# Shaping a minibinder against a bacterial Rossmann fold protein

One tyrosine stands apart at this site: it sits on a helix, while the rest of the surface is a β-strand and nearby loops. The target is a bacterial Rossmann fold protein of the TIGR00730 family, and its partner is a 63-residue minibinder. All structures and binding effects here are computed, not measured.

Target sequence: MSKIISVFGSARLSEDSVYYKECFSLCDKLAKLGYGIKTGGGGGIMQAANKAAYLNNVESIGINIKLPHEQKLNEYCTKSYLFTDLSLRKQELLKDVQAVIVCAGGYGTLDELFEILTLSQTKLKTMKIILFNKEFFSPLIDFFKNTLLKHNLIDNESLKIFTLCDNEEEVLKYLHL

Starting binder sequence: QDDDPDADPNDIVIDLDIRDGGRIAYWRIRIKENGVVIFRHLNGSPLAEKVQQALFAAIARAQ

Modelled complex:
């Protein structure tokens, strides 16, 4: 089993952001435990995660997509893939990883989140899924409970597919580290 | 010898020694038949962001 963790997150947050700093600190600890890091290869949270892996001399992987607009690849990836198909890229993000950590982000991050939630719900793929930062994700979880579950569009088991974590200690405990 | 786990006989492999100021970065670019491009940084030295972006942009444009 590969010691790789996939990290999803915003492409746009700066190093001054609390979300950036929290992601870097978490990934620094994971990398010191020998875990490589896989991201979408862009800036922001993805750069924070790849930087932590790079500075700790573990695998730092970027899974990039060719876009019609500016193409940014962060400077900390030691291995990068460039895809032209978004579906194939999303599959590669989940390939050969032990867990997925989802940090603060926009639609691209949520797209990646819903991909793994759907795969887990249908049992096409099973893995540990961590939503990192309870305050950021609480409105989304409220929607799952108060709308999707309330209207029988998902069941209680669907809410057990992921784990909310607010700090590094909770993440490490859930990963049995 | 190609011990790359991504290797296939029909890949196009380009090995680069990139000089950026006083640093040398060693890169391997693997172009798969299906159009996927794999960039491997063969040592730990980072490239300047501008150089890395130019390299990726050139390869992406060529596809």

The binder's third strand pairs with the target, its Val37, Phe39 and His41 making backbone hydrogen bonds to target Leu82, Ser80 and Thr78, respectively. The following binder loop reaches the helical tyrosine, target Tyr54, and the binder's first helix meets target Leu73. This design is the first running best.

## Candidate 1: I38L

Binder Ile38, on the pairing strand, rests against target Lys79 and Tyr81. Given I38L, the model would expect diminished binding, so isoleucine stays. The variant cannot be placed reliably, leaving no contacts to interpret. Isoleucine's β-branched shape may suit the strand better.

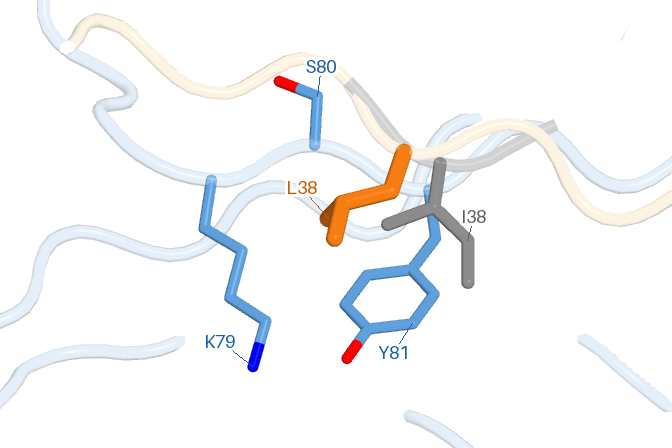
I38L beside target Lys79, Ser80 and Tyr81, with the old side chain gray, the new one orange and target residues blue. Each close-up shows one of several predicted models, with close polar atoms joined by dashes; the text goes by what most predictions agree on, which may be fewer bonds.

## Candidate 2: F39L

Binder Phe39, next along the strand, contacts target Ser80 and Leu82. For F39L, the prediction is essentially no change from the running best, and the mutation is set aside.

Leucine keeps the bond to Ser80 but loses Leu82, and the binder shifts. Its Trp27 gains target Thr78 and its Ala48 gains target Leu73 and Glu75, while its helix loses contacts with target Leu73 and Lys66. Gains and losses may cancel.

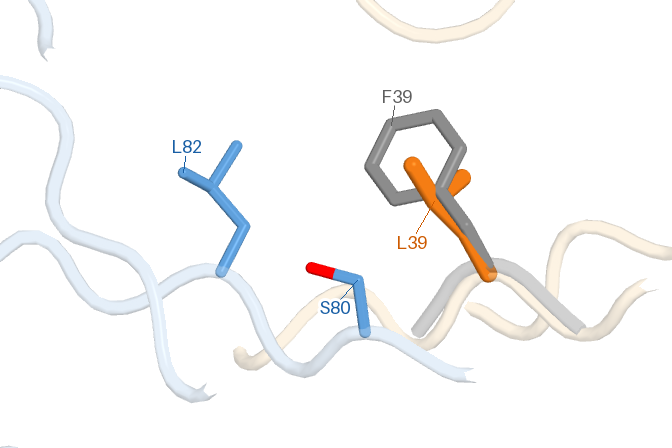
F39L with target Ser80 and Leu82.

## Candidate 3: A48T

Binder Ala48, in the loop before the helix, has no lasting contact with the target. Against the running best, A48T is predicted to bind far more strongly, and it is carried forward.

Threonine itself only grazes target Glu75. However, binder Leu47 now makes a backbone hydrogen bond with Glu75, binder Leu47 and Phe39 both reach target Leu73, and binder Glu49 no longer sits near Glu75's like charge. A hydrogen bond to target Lys66 is lost. Threonine probably acts indirectly, settling the loop into a better position.

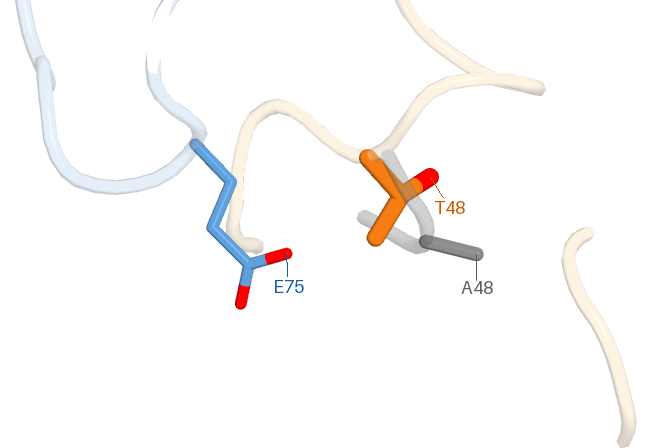
A48T with target Glu75.

## Candidate 4: W27F/H41N

Binder Trp27, on the second strand, and His41, on the third, both lean on target Thr78. When W27F/H41N is introduced, predicted binding is essentially unchanged, and neither mutation is kept. Asn41 preserves the contact and backbone bond with Thr78, while the smaller Phe27 loses steady contact. The tryptophan's contact therefore seems dispensable, at least in this combination.

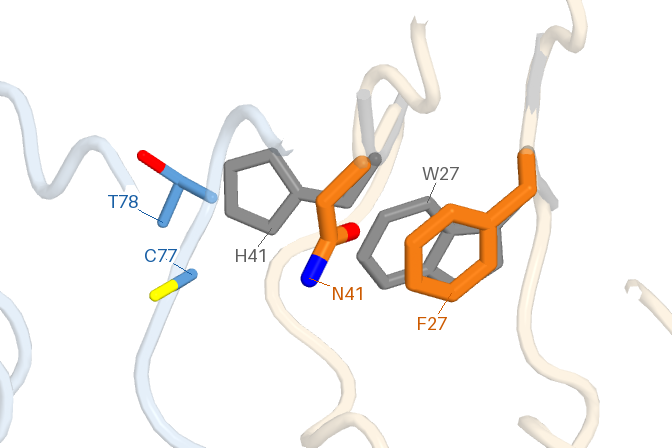
W27F/H41N with target Cys77 and Thr78.

## Candidate 5: V36F

Binder Val36, early in the pairing strand, touches target Phe83. Given V36F, the model would expect weaker binding, so valine remains. The new ring still meets Phe83, and the contacts do not explain the decline. Its bulk may be awkward to accommodate.

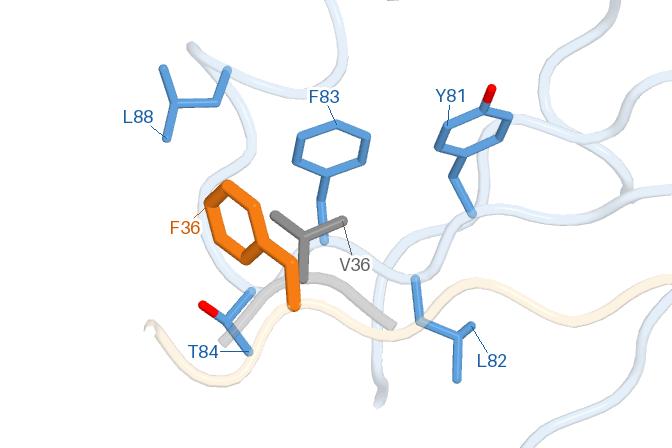
V36F with target Tyr81, Leu82, Phe83, Thr84 and Leu88.

## Candidate 6: P46L

Binder Pro46, in the loop, only brushes target Tyr54 and Glu75. P46L registers as a predicted improvement and joins A48T in the running best. Leucine lies fully against both residues and also reaches target Tyr76. A longer side chain probably covers aromatic surface that proline's compact ring leaves exposed.

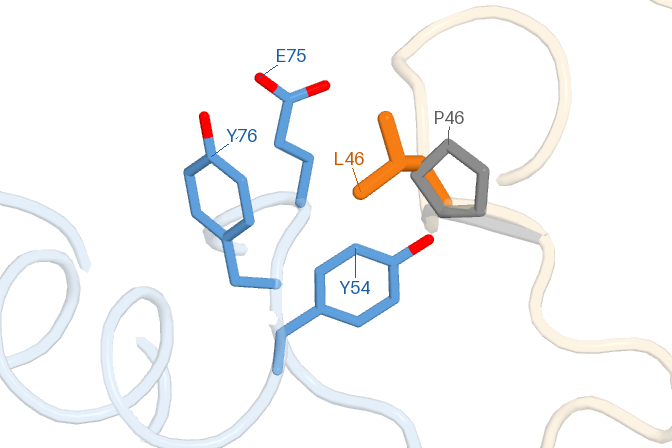
P46L with target Tyr54, Glu75 and Tyr76.

## Candidate 7: V37I/I38Q

On the strand, binder Val37 bonds to the backbone of target Leu82, and binder Ile38 contacts target Lys79 and Tyr81. Compared with the running best, V37I/I38Q is computed to be weaker and is dropped.

Ile37 adds contact with Leu82, while Gln38 keeps both neighbors and hydrogen bonds to Tyr81. Elsewhere, binder Asp6 loses its salt bridge to Lys79, and binder Phe56 leaves target Leu73. These losses may outweigh the gains, though neither mutation can be blamed individually.

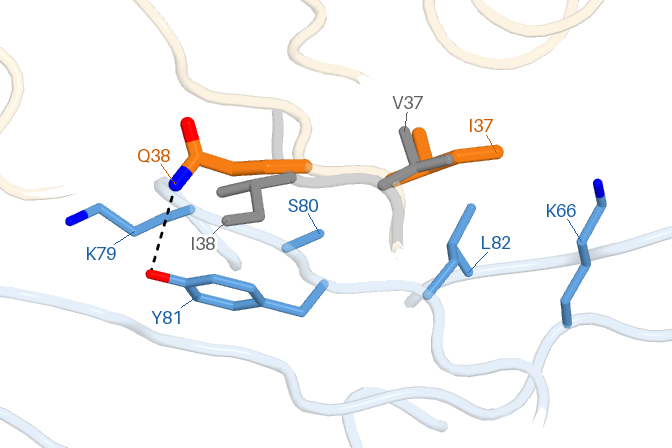
V37I/I38Q with target Lys66, Lys79, Ser80, Tyr81 and Leu82.

## Candidate 8: H41T

Binder His41 pairs with the backbone of target Thr78 and rests against it. When H41T enters the running best, predicted binding is greatly weakened, so histidine is retained. No dependable bound arrangement emerges. Threonine generally suits strands, and the cause is unclear.

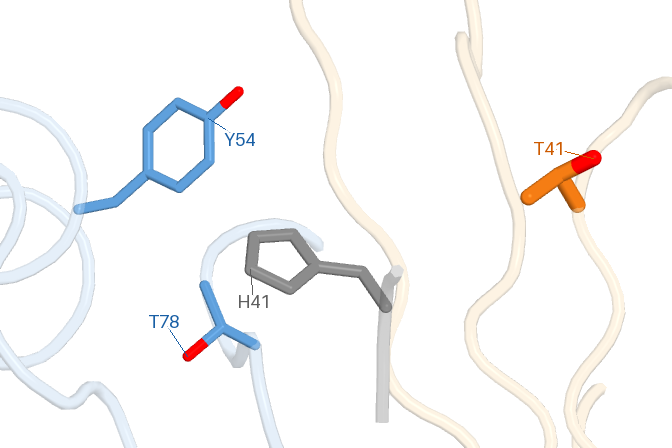
H41T overlaid on the earlier design's pose, with target Tyr54 and Thr78.

## Candidate 9: R40E/L46M

Binder Arg40, on the strand, lies against target Lys79, and binder Leu46 covers target Tyr54, Glu75 and Tyr76. Given R40E/L46M, the model would expect unaltered binding, and the running best stands. Both replacements keep the same partners, and glutamate forms no salt bridge with Lys79. Methionine plausibly substitutes for leucine, although opposing effects could be hidden in the pair.

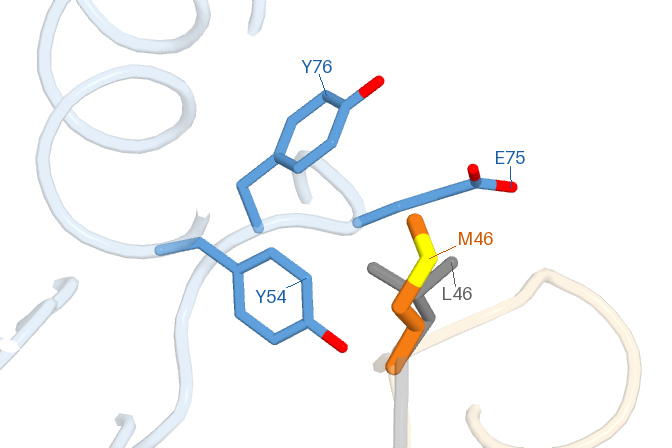
L46M with target Tyr54, Glu75 and Tyr76.

## Candidate 10: Q52I

Binder Gln52, on the helix, touches target Leu73 and hydrogen bonds to its backbone. Q52I is a predicted regression from the running best and is not kept. Isoleucine maintains the contact, but its side chain cannot hydrogen bond, which likely accounts for the cost.

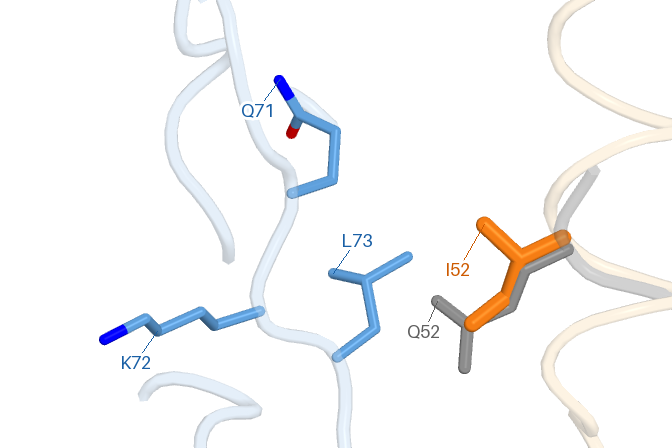
Q52I with target Gln71, Lys72 and Leu73.

## Candidate 11: F39L/H41T

In the running best, binder Phe39 contacts target Leu73 and Ser80, and binder His41 contacts target Thr78. Against that design, F39L/H41T is predicted to be stronger, and both mutations are carried forward.

Both backbone bonds persist. Leu39 gives up Leu73, while binder Val37 gains side-chain contact with target Leu82. Recall that F39L alone is neutral in the starting design, and H41T alone is strongly unfavorable. Positions two apart share a face of a strand, so threonine may fit beside leucine better than beside phenylalanine. Single mutations can be poor guides to their combination.

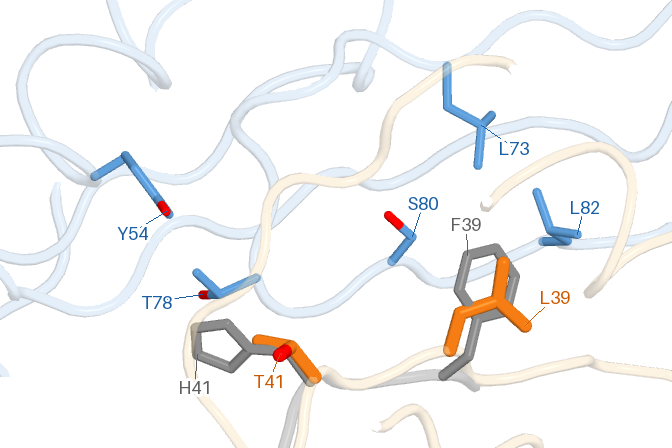
F39L/H41T with target Tyr54, Leu73, Thr78, Ser80 and Leu82.

## Candidate 12: L46P/L47E

In the loop, binder Leu46 covers target Tyr54, Glu75 and Tyr76, while binder Leu47 contacts target Leu73 and Glu75. When L46P/L47E is introduced, modelled binding falls sharply, so both leucines stay.

Proline retains only Tyr54. Glutamate keeps the backbone bond to Glu75 and adds a hydrogen bond to target Ser80, but loses leucine's packing. Reduced nonpolar contact is the likely cause. The earlier comparison at position 46 implicates proline, but glutamate's share is unknown.

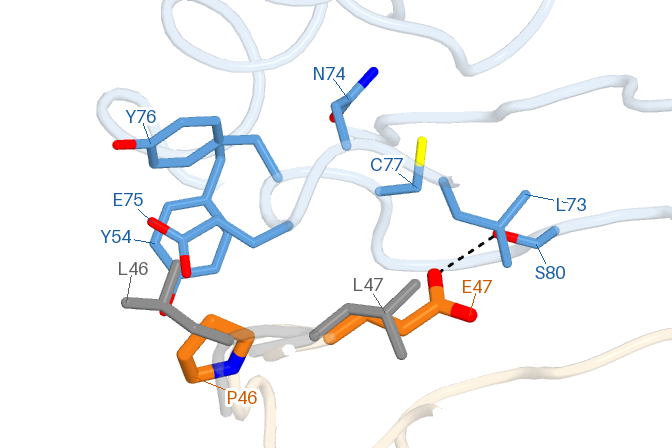
L46P/L47E with target Tyr54, Leu73, Glu75, Tyr76 and Ser80.

## Candidate 13: S45L/T48R

Binder loop residues Ser45 and Thr48 lightly touch target Tyr54 and Glu75, respectively. Given S45L/T48R, the model would expect greatly diminished binding, and the pair is discarded. The complex is too uncertain to read contacts from. Larger side chains may disturb the loop's shape, but either mutation could be responsible.

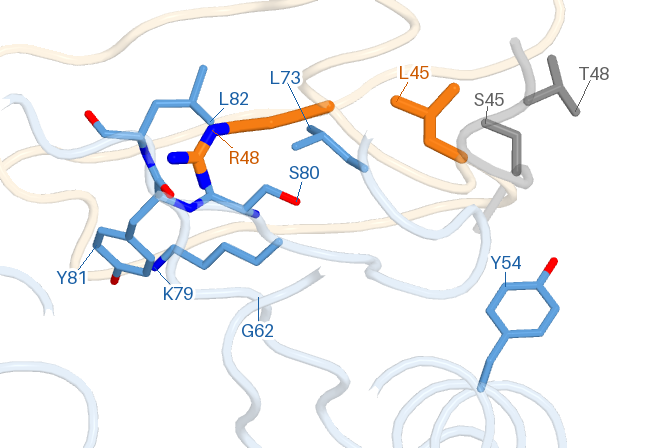
S45L/T48R overlaid on the earlier design's pose, with target residues including Tyr54, Leu73 and Ser80.

## Candidate 14: L46R

Binder Leu46 spans target Tyr54, Glu75 and Tyr76. L46R yields no appreciable predicted change from the running best, which keeps leucine. Arginine holds the same partners and adds a salt bridge to Glu75, and the like charges of binder Arg40 and target Lys79 are no longer close. Its long stem probably serves as leucine does, while the cost of shedding water may offset the electrostatic gains.

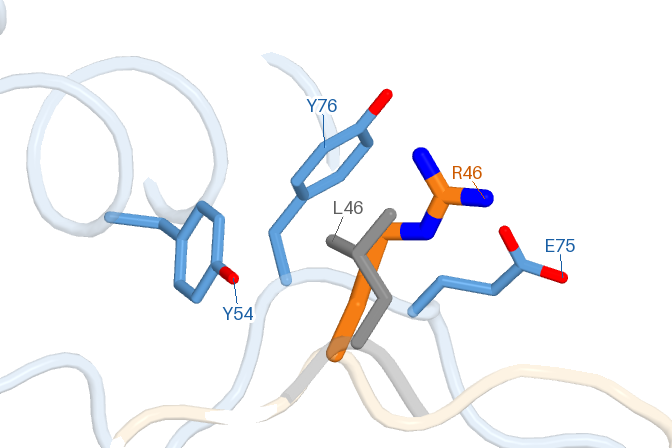
L46R with target Tyr54, Glu75 and Tyr76.

## Candidate 15: V36T

Binder Val36 sits against target Phe83. Compared with the running best, V36T is computed to be about equivalent and is not adopted. Threonine keeps that contact, binder Gln63 gains a hydrogen bond to target Lys66, and binder Arg40's charge is no longer near target Lys79. Since threonine resembles valine in shape and phenylalanine fares worse, size may matter more than polarity here.

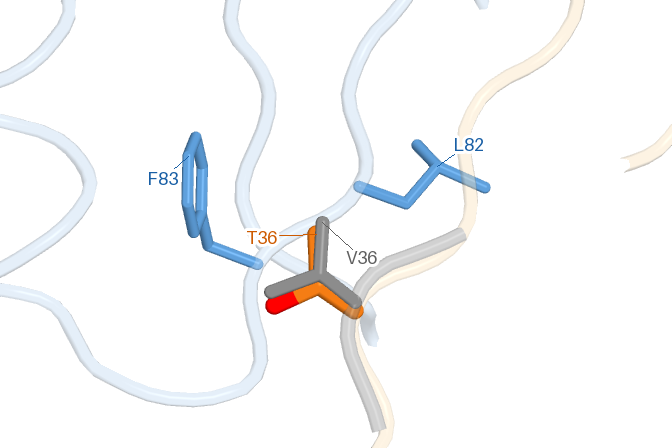
V36T with target Leu82 and Phe83.

## Candidate 16: L39Q

Binder Leu39, in mid-strand, contacts target Ser80 and bonds to its backbone. When L39Q is introduced, predicted binding is much weaker, and leucine stays. The variant has no trustworthy placement on the target. With phenylalanine and leucine both workable here, a reasonable inference is that the position needs a nonpolar side chain.

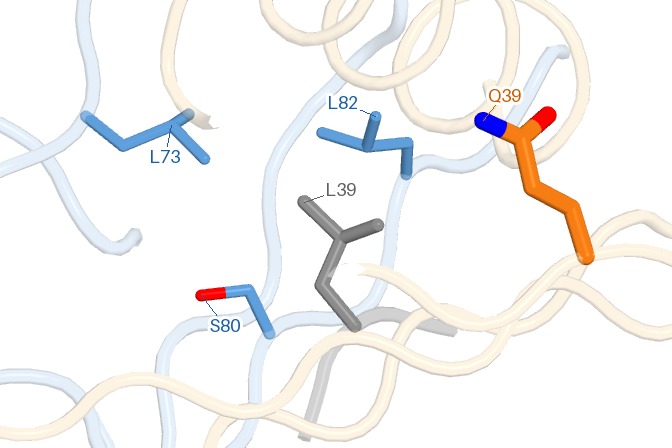
L39Q overlaid on the earlier design's pose, with target Leu73, Ser80 and Leu82.

## The final design: F39L/H41T/P46L/A48T

The overall best is candidate 11. Its interface is modelled with confidence, and it is predicted to bind far better than the start.

Final binder sequence: QDDDPDADPNDIVIDLDIRDGGRIAYWRIRIKENGVVILRTLNGSLLTEKVQQALFAAIARAQ

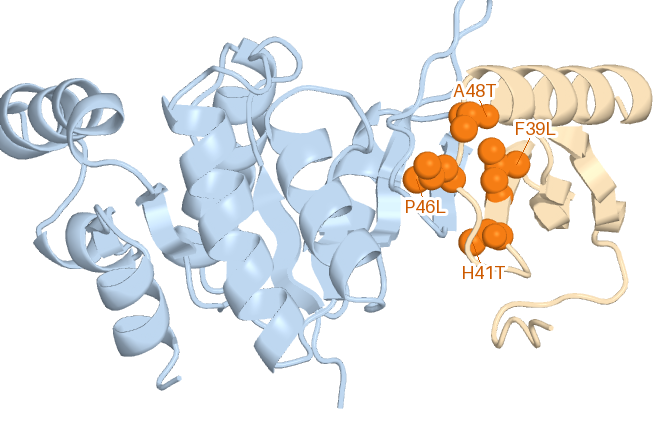
The final complex, with the target pale blue, the binder pale orange and side chains that differ from the start as orange spheres.

## What this target wants from a binder

The predictions favor a strand whose positions 37, 39 and 41 pair with the backbones of target Leu82, Ser80 and Thr78. Along that binder strand, they prefer compact valine or threonine at 36, isoleucine at 38, and leucine at 39 together with threonine at 41.

In the binder loop, they favor threonine at 48, the largest single gain, and a side chain at 46 long enough to span target Tyr54, Glu75 and Tyr76, such as leucine or arginine. Around target Leu73, the favored design places binder Leu47, Phe56 and a hydrogen-bonding Gln52.

The predictions argue against phenylalanine at binder position 36, leucine at 38, glutamine at 39, Thr41 beside Phe39, proline at 46 and isoleucine at 52. They also disfavor V37I/I38Q, L46P/L47E and S45L/T48R as pairs. Added polar contacts bring no net predicted gain in the candidates that form them through new side chains, so backbone pairing and close nonpolar fit come first.